# Nanobody variants against the molybdopterin synthase sulfur carrier subunit

Target, the molybdopterin synthase sulfur carrier subunit: HFPRCPGSRDRRDVSVLYFARSAELAGLRCETLSVPREITSLQLWEEIVKVHPRLAVIRDQVVFAVRQEYVLLGDQVLVLQPGDEVAIIPPISGG

Starting nanobody, numbered sequentially: QLQLVESGGGLVQPGGSLRLSCEASGFTDGIRGDAWYRQAPGKQRELVAYIQKNGKTNLADSVKGRFTISRDNAKNTVYLQMNSLRPEDTAIYYCAKLIARSIYDPYSYWGKGTPVTVSS

Predicted complex (target, then binder):
């Protein structure tokens, strides 16, 4: 039993942006997901993969971006604000 | 014009060390960080190490404790120090700059790559 209601203070609605291979695997370029407000980048990835299991194939290739901070998946803690944008950035061809 | 030039690759025995360099020129704005990727034959390109604009670093689990990424801003150069090399580290190593003027238009600029072979 969750004590939370829609709009819980423990969670935030964030926009998740997909590019190139991540958009292909997710099947869309943008969506809103409800995620824990305080979360590591790896835990955030795991939340996203629950919705889009095919993304798992690029886990070792992606960089996360949240408000100017571009990071690897790992133990870095993110504190999310309502309406934050999270980008899933795989290798983009053309270099 | 924009240029990334990797150097320092080569043939090395297991347990050895190499230091890769990535010298950048012509980059002015929108830089979010620098990465080293590697690609072995028949495999997907994988992220090895990343250094953010603010200097914070991350390493892939497979190389933690063995590799270090660093940056010398005066020389516009990013380094990958690779210690305790193993045959499975054999790959072409690419440096990349992640560039984005906004979160809506990220892209990477890639070097040509420098091969590393770890073999007895």
């Amino acid at each position: 039993h969750f004590p939370r209601c829609p709009g819980s203070r423990d969670r935030r609605d964030v926009s998740v942006l997909y590019f190139a291979r991540s958009a292909e695997l997710a099947g869309l370029r943008c969506e809103t997901l409800s995620v824990p407000r305080e979360i590591t980048s790896l835990q955030l990835w795991e939340e996203i993969v629950k919705v889009h299991p095919r993304l798992a194939v690029i886990r070792d290739q992606v960089v996360f971006a949240v408000r100017q901070e571009y990071v690897l998946l790992g133990d870095q803690v993110l504190v999310l604000q309502p309406g934050d944008e999270v980008a899933i950035i795989p290798p983009i061809s053309g270099g | 014009q924009l240029q990334l030039v990797e150097s320092g690759g080569g043939l090395v025995q297991p347990g050895g060390s190499l230091r890769l360099s990535c010298e950048a020129s012509g980059f002015t704005d929108g830089i979010r960080g620098d990465a080293w990727y590697r690609q072995a034959p028949g495999k997907q390109r994988e992220l090895v190490a990343y250094i953010q604009k603010n200097g914070k670093t991350n390493l892939a689990d497979s190389v933690k404790g063995r590799f270090t990424i660093s940056r010398d801003n005066a020389k516009n150069t990013v380094y990958l120090q690779m210690n305790s090399l193993r045959p499975e580290d054999t790959a072409i190593y690419y440096c990349a700059k992640l560039i984005a003027r906004s979160i809506y238009d990220p892209y990477s600029y890639w070097g040509k790559g420098t091969p590393v072979t770890v073999s007895s």

All structures and binding outcomes here are computed predictions, not measurements.

## Leu98 to Gly and Pro106 to Trp

What happens when the binder's CDR3 takes both Leu98 to Gly and Pro106 to Trp? The variant ranks far worse than the start. Leu98 originally rests on target Val63 and Tyr70, and Pro106 on target Phe19 and Ile89. No reliable complex is predicted afterward, and neither replacement can be blamed alone.

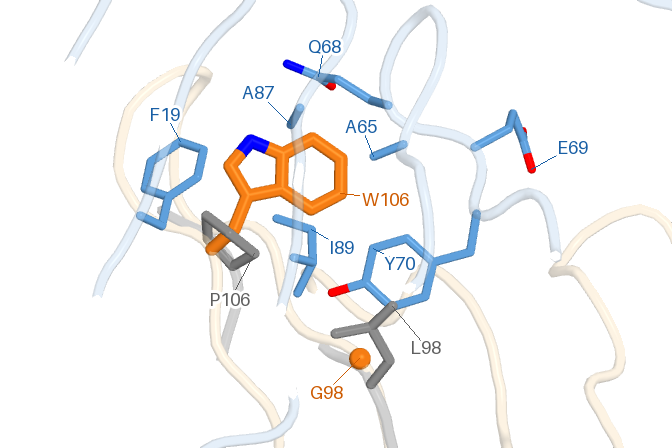
Leu98 to Gly and Pro106 to Trp (old side chains gray, new orange), with target Phe19, Tyr70 and Ile89 in blue. Here and below, any dashes link polar atoms that lie close in one sampled model; the discussion ignores those that don't recur across predictions.

## Leu98 to Val

How does Leu98 to Val fare? Predicted binding is greatly reduced, and the binder cannot be placed with confidence. Valine is still hydrophobic, but may be too short or branch too near the backbone to fit target Val63 and Tyr70.

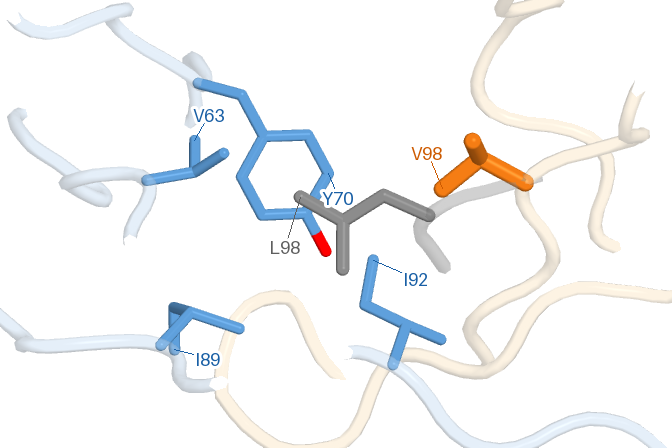
Leu98 to Val, with target Val63 and Tyr70.

## Arg32 to Met

What does Arg32 to Met do in CDR1? It ranks worse. Methionine lies against target Gln68 and Tyr70 but lacks arginine's hydrogen bond to Gln68, suggesting that a polar tip is useful here.

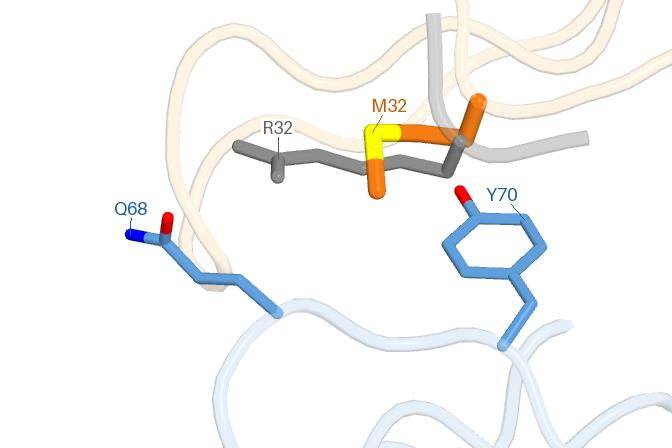
Arg32 to Met, with target Gln68 and Tyr70.

## Tyr50 to Phe

Does Tyr50 to Phe in CDR2 matter? Predicted binding is improved, making this the running best. The ring keeps target Tyr70 and Leu72 and trades Val71 for Val63, while binder Gln52 gains a hydrogen bond to the target's Tyr70 backbone. Without its hydroxyl, the ring may settle more easily on this hydrophobic patch.

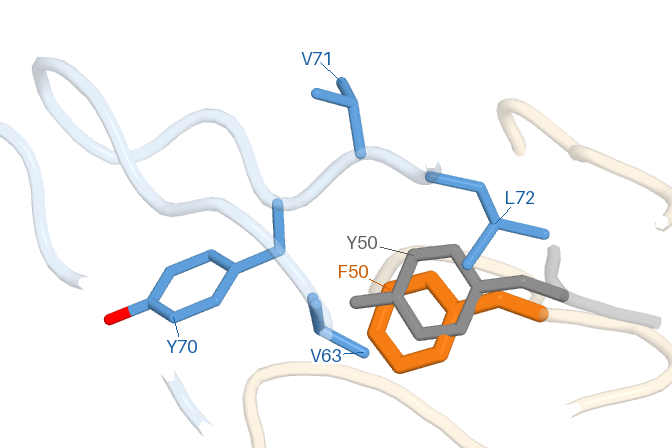
Tyr50 to Phe, with target Val63, Tyr70, Val71 and Leu72.

## Pro106 to Asn

How does Pro106 to Asn compare with the running best? It is inferior by the score. Asparagine hydrogen-bonds to target Tyr70 and keeps Ile89 but loses Phe19. Proline's nonpolar ring probably suits that surface better.

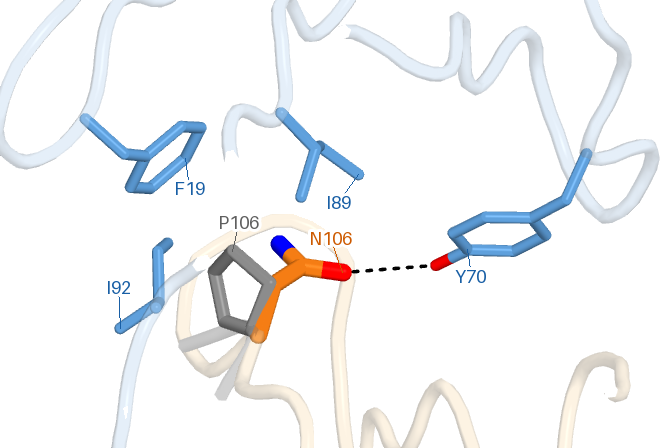
Pro106 to Asn, with target Phe19, Tyr70 and Ile89.

## Asn58 to Met and Ile103 to His

What follows from Asn58 to Met in CDR2 with Ile103 to His in CDR3? Predicted binding is reduced. Position 58 touches target Leu72 either way, while position 103 exchanges packing on target Leu17, Ala65, Glu85 and Ala87 for a hydrogen bond to Gln68. That exchange may be costly, though it is not tested alone.

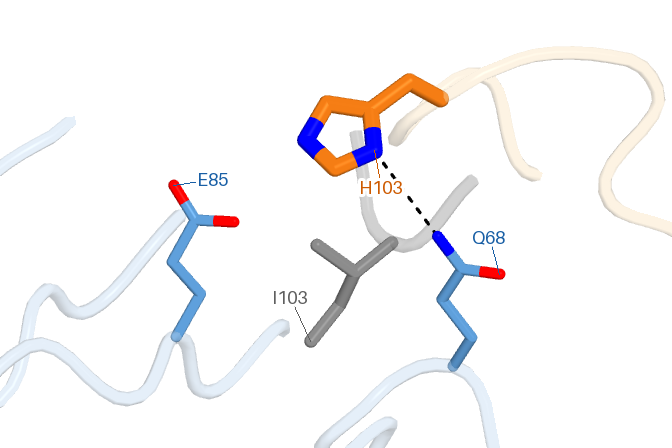
Ile103 to His near target Gln68 and Glu85, with the old binder overlaid on the new pose.

## Ile103 to Arg

Where does Ile103 to Arg rank? It ranks worse. Arginine forms a salt bridge with target Glu85 but gives up Leu17, Ala65 and Ala87. The charge pair apparently cannot repay the lost hydrophobic contact.

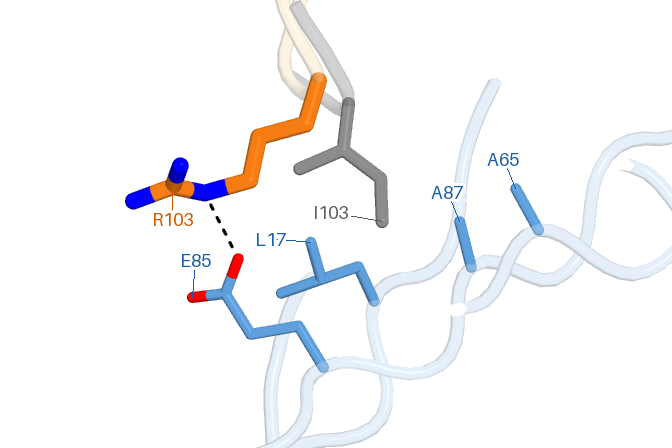
Ile103 to Arg, with target Leu17, Ala65, Glu85 and Ala87.

## Ser108 to Trp

What is the effect of Ser108 to Trp in CDR3? Predicted binding is essentially unchanged, and serine stays. Tryptophan covers target Val63, Ile89, Pro91 and Ile92 and hydrogen-bonds to the Pro90 backbone, but serine's backbone bonds to target Ile92 and Gly94 disappear. Gains and losses may cancel.

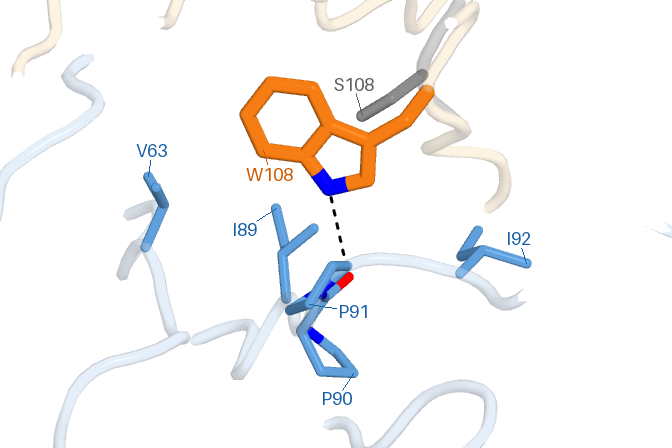
Ser108 to Trp, with target Val63 and Ile89 through Ile92.

## Ala100 to Leu

What comes of Ala100 to Leu in CDR3? The variant ranks better and becomes the running best. Alanine only grazes target Tyr70, whereas leucine meets Ala65, Gln68, Glu69 and Tyr70, and its backbone hydrogen-bonds to Gln68. Binder Ile99 gains a backbone bond to target Tyr70 as binder Gln52 lets go. Leucine seems to fill space that alanine leaves empty.

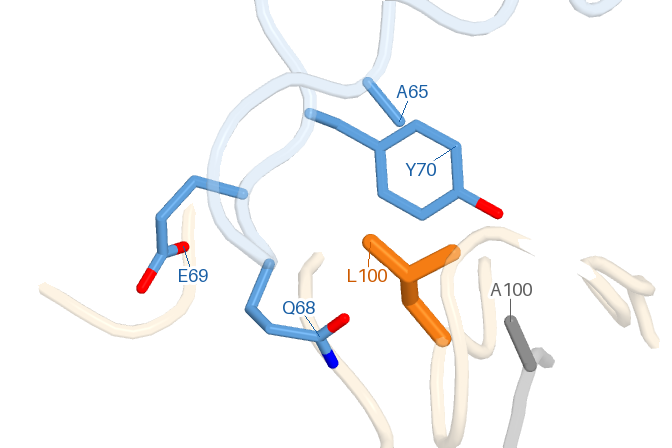
Ala100 to Leu, with target Ala65, Gln68, Glu69 and Tyr70.

## Leu100 to Pro and Ile103 to Leu

How do Leu100 to Pro and Ile103 to Leu fare together? They rank far worse, with no dependable pose. Both original residues touch target Ala65 and bond to Gln68 through their backbones. Proline restricts the backbone and lacks an amide hydrogen, so it may distort the loop, but Leu103 could also contribute.

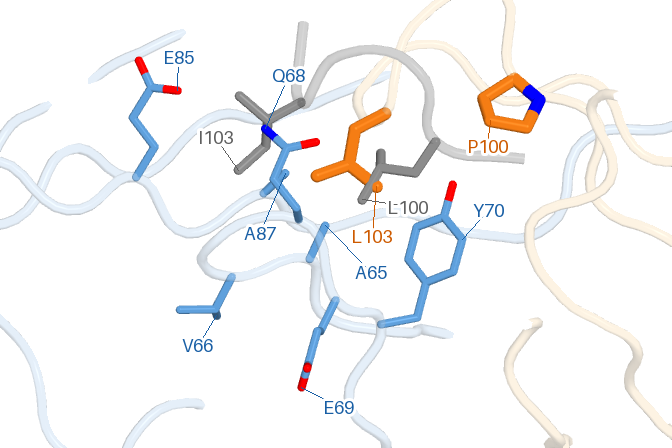
Leu100 to Pro and Ile103 to Leu, with target Ala65, Gln68, Tyr70 and Glu85.

## Arg32 to Ile and Leu100 to Met

What if Arg32 to Ile accompanies Leu100 to Met? Predicted binding is sharply reduced, and the binder shifts. Isoleucine keeps target Tyr70 but loses arginine's salt bridge to Glu69 and hydrogen bond to the Gln68 backbone. Met100 finds no lasting contact, so both positions lose anchorage.

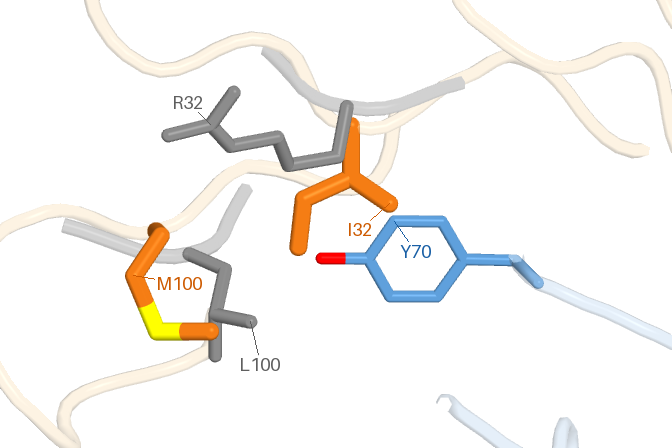
Arg32 to Ile and Leu100 to Met near target Tyr70, with the old binder overlaid on the new pose.

## Leu100 to Ile and Arg101 to Leu

How does CDR3 respond to Leu100 to Ile plus Arg101 to Leu? The variant is far inferior by the score. Ile100 loses target Ala65, Glu69 and the backbone bond to Gln68, and binder Ile103 also loses Ala65 and Gln68. Position 101 only brushes target Gln68 either way, so the contacts point toward isoleucine's shape without proving it responsible.

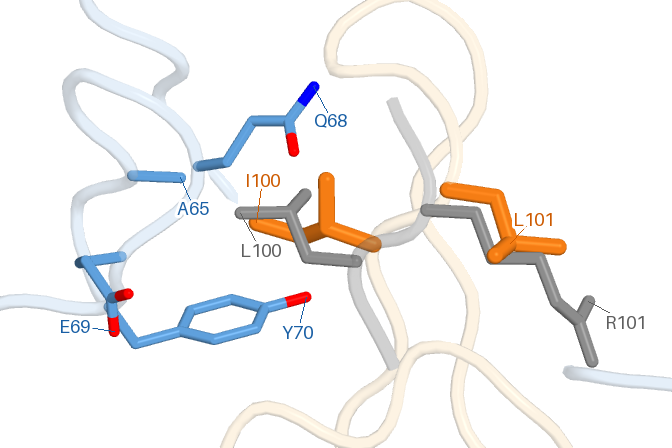
Leu100 to Ile and Arg101 to Leu, with target Ala65, Gln68, Glu69 and Tyr70.

## Thr28 to Val

Does Thr28 to Val in CDR1 make a difference? The ranking is about level, and threonine stays. Neither residue holds a contact with the target.

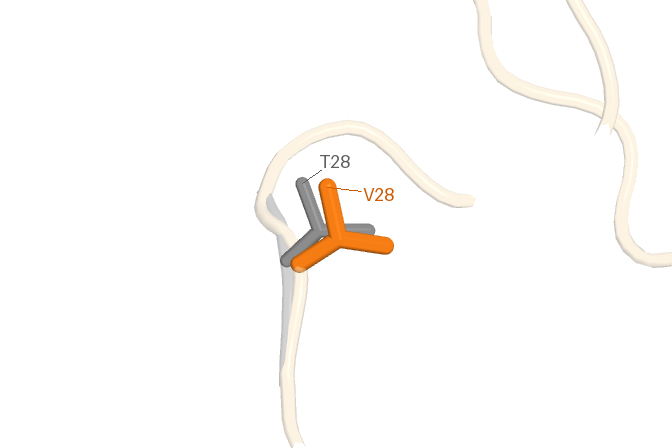
Thr28 to Val, with no target residue near enough to draw.

## Leu98 to Ile

What happens with Leu98 to Ile? It ranks far worse. Isoleucine keeps target Tyr70 and adds a backbone hydrogen bond to it, but binder Leu100 and Ile103 lose target Ala65, and Leu100 also loses Glu69. As with valine, branching beside the backbone may disturb the loop.

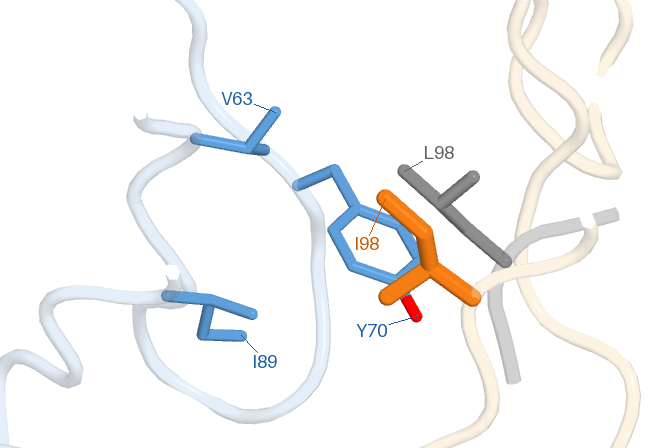
Leu98 to Ile, with target Val63, Tyr70 and Ile89.

## Asn54 to Ser and Leu100 to Met

What results from Asn54 to Ser in CDR2 with Leu100 to Met? Predicted binding is about the same, and neither is kept. Position 54 has no stable target contact. Methionine reproduces leucine's packing, though not its backbone bond to target Gln68. This suggests that the earlier drop with Met100 depends on losing binder Arg32.

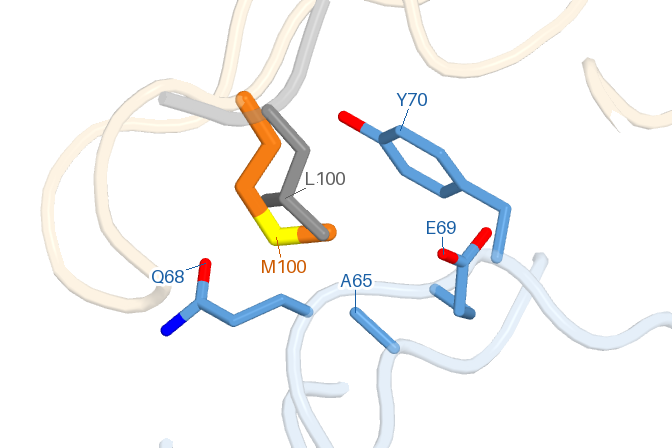
Leu100 to Met, with target Ala65, Gln68, Glu69 and Tyr70.

## Leu100 to Ile and Tyr104 to His

Where do Leu100 to Ile and Tyr104 to His leave the design? It ranks worse. In CDR3, His104 retains target Leu17 and the hydrogen bond to Glu85 but no longer packs against Glu85. Ile100 again loses target Ala65, Glu69 and the Gln68 bond, hinting at a poor fit.

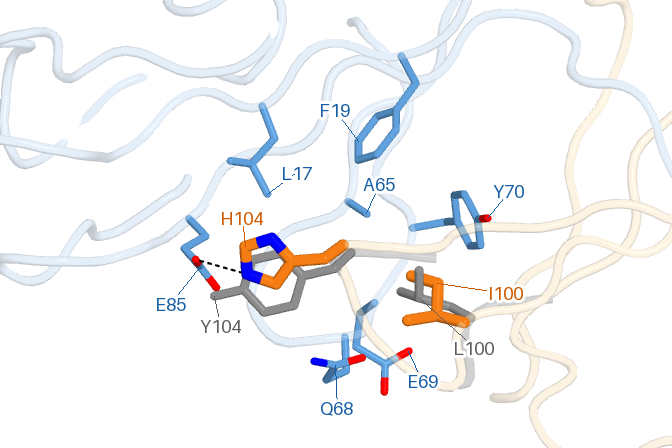
Leu100 to Ile and Tyr104 to His, with target Leu17, Ala65, Gln68 and Glu85.

## Phe50 to Tyr and Tyr107 to Ala

How does Phe50 to Tyr fare alongside Tyr107 to Ala in CDR3? The pair is superior by the score and becomes the running best. Either ring at 50 rests on target Tyr70 and Leu72, and position 107 only skims the target before and after. The contacts do not explain the gain.

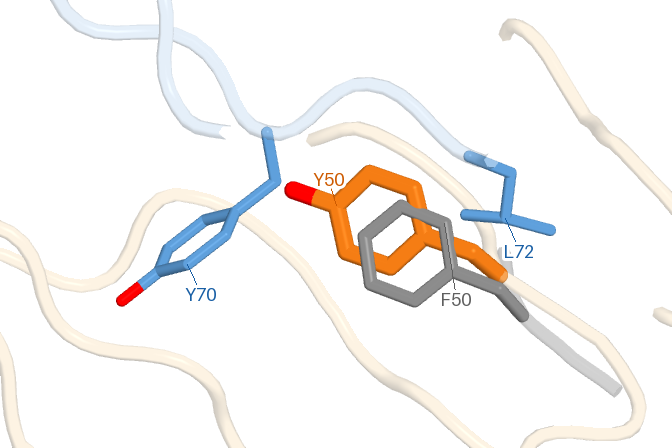
Phe50 to Tyr, with target Tyr70 and Leu72.

## Leu100 to Asp

What does Leu100 to Asp do? Predicted binding is greatly reduced, and no trustworthy complex emerges. Leucine sits against target Ala65, Gln68 and Tyr70, where a negative charge is probably costly to bury and may be repelled by target Glu69.

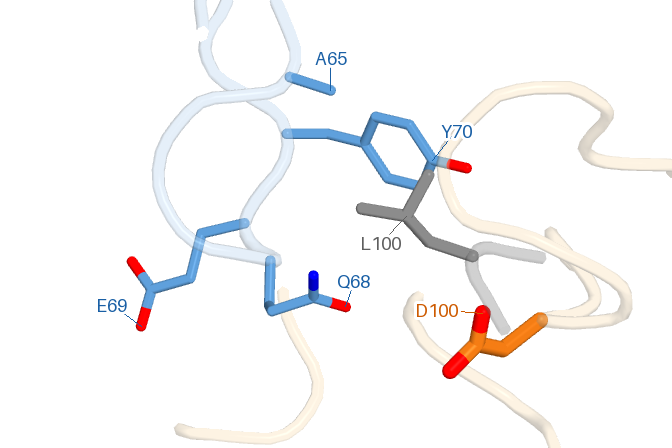
Leu100 to Asp, with target Ala65, Gln68, Glu69 and Tyr70.

## Tyr104 to Leu and Tyr109 to Arg

What about Tyr104 to Leu with Tyr109 to Arg, both in CDR3? Predicted binding is roughly unchanged, and neither is carried forward. Leu104 loses the hydrogen bond to target Glu85 and only grazes Leu17 and Phe19, while position 109 stays marginal. That bond may be dispensable.

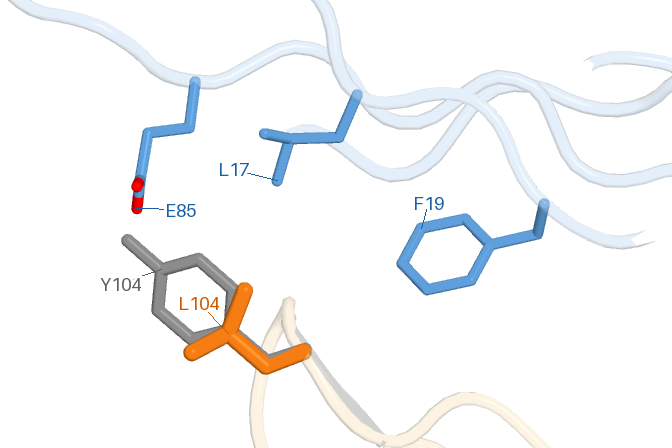
Tyr104 to Leu, with target Leu17, Phe19 and Glu85.

## What this target wants from a binder

The overall best carries Ala100 to Leu and Tyr107 to Ala, with tyrosine back at 50. It ranks far better than the start, and its interface is confidently predicted.

Final sequence: QLQLVESGGGLVQPGGSLRLSCEASGFTDGIRGDAWYRQAPGKQRELVAYIQKNGKTNLADSVKGRFTISRDNAKNTVYLQMNSLRPEDTAIYYCAKLILRSIYDPASYWGKGTPVTVSS

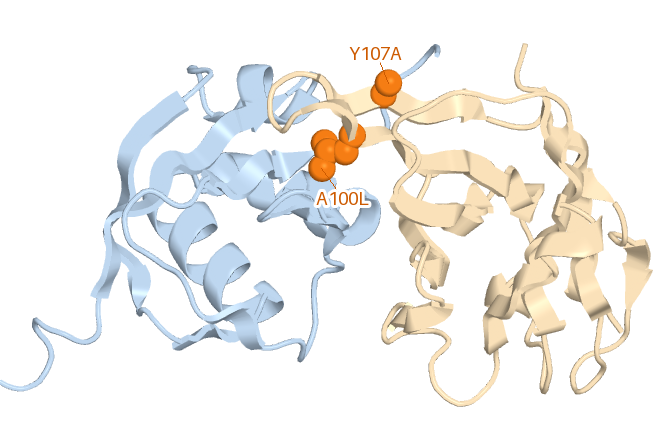
The final complex, with the target pale blue, the binder pale orange and side chains that differ from the start as orange spheres.

The predictions favor closely fitted hydrophobic side chains around target Tyr70 and Ala65: leucine at binder position 98, and leucine or perhaps methionine at 100. They also favor binder Ile103 against target Leu17 and Ala87, and binder Pro106 against target Phe19 and Ile89. An aromatic ring at binder position 50 covers target Tyr70 and Leu72, while arginine at 32 complements target Gln68 and Glu69.

Binder positions 28, 54, 104, 108 and 109 appear more tolerant, and 107 needs no large side chain. The predictions argue against shortening Leu98, branching next to the backbone at 98 and probably 100, placing aspartate or probably proline at 100, making 32 nonpolar, and trading hydrophobic packing at 103 or 106 for polar bonds.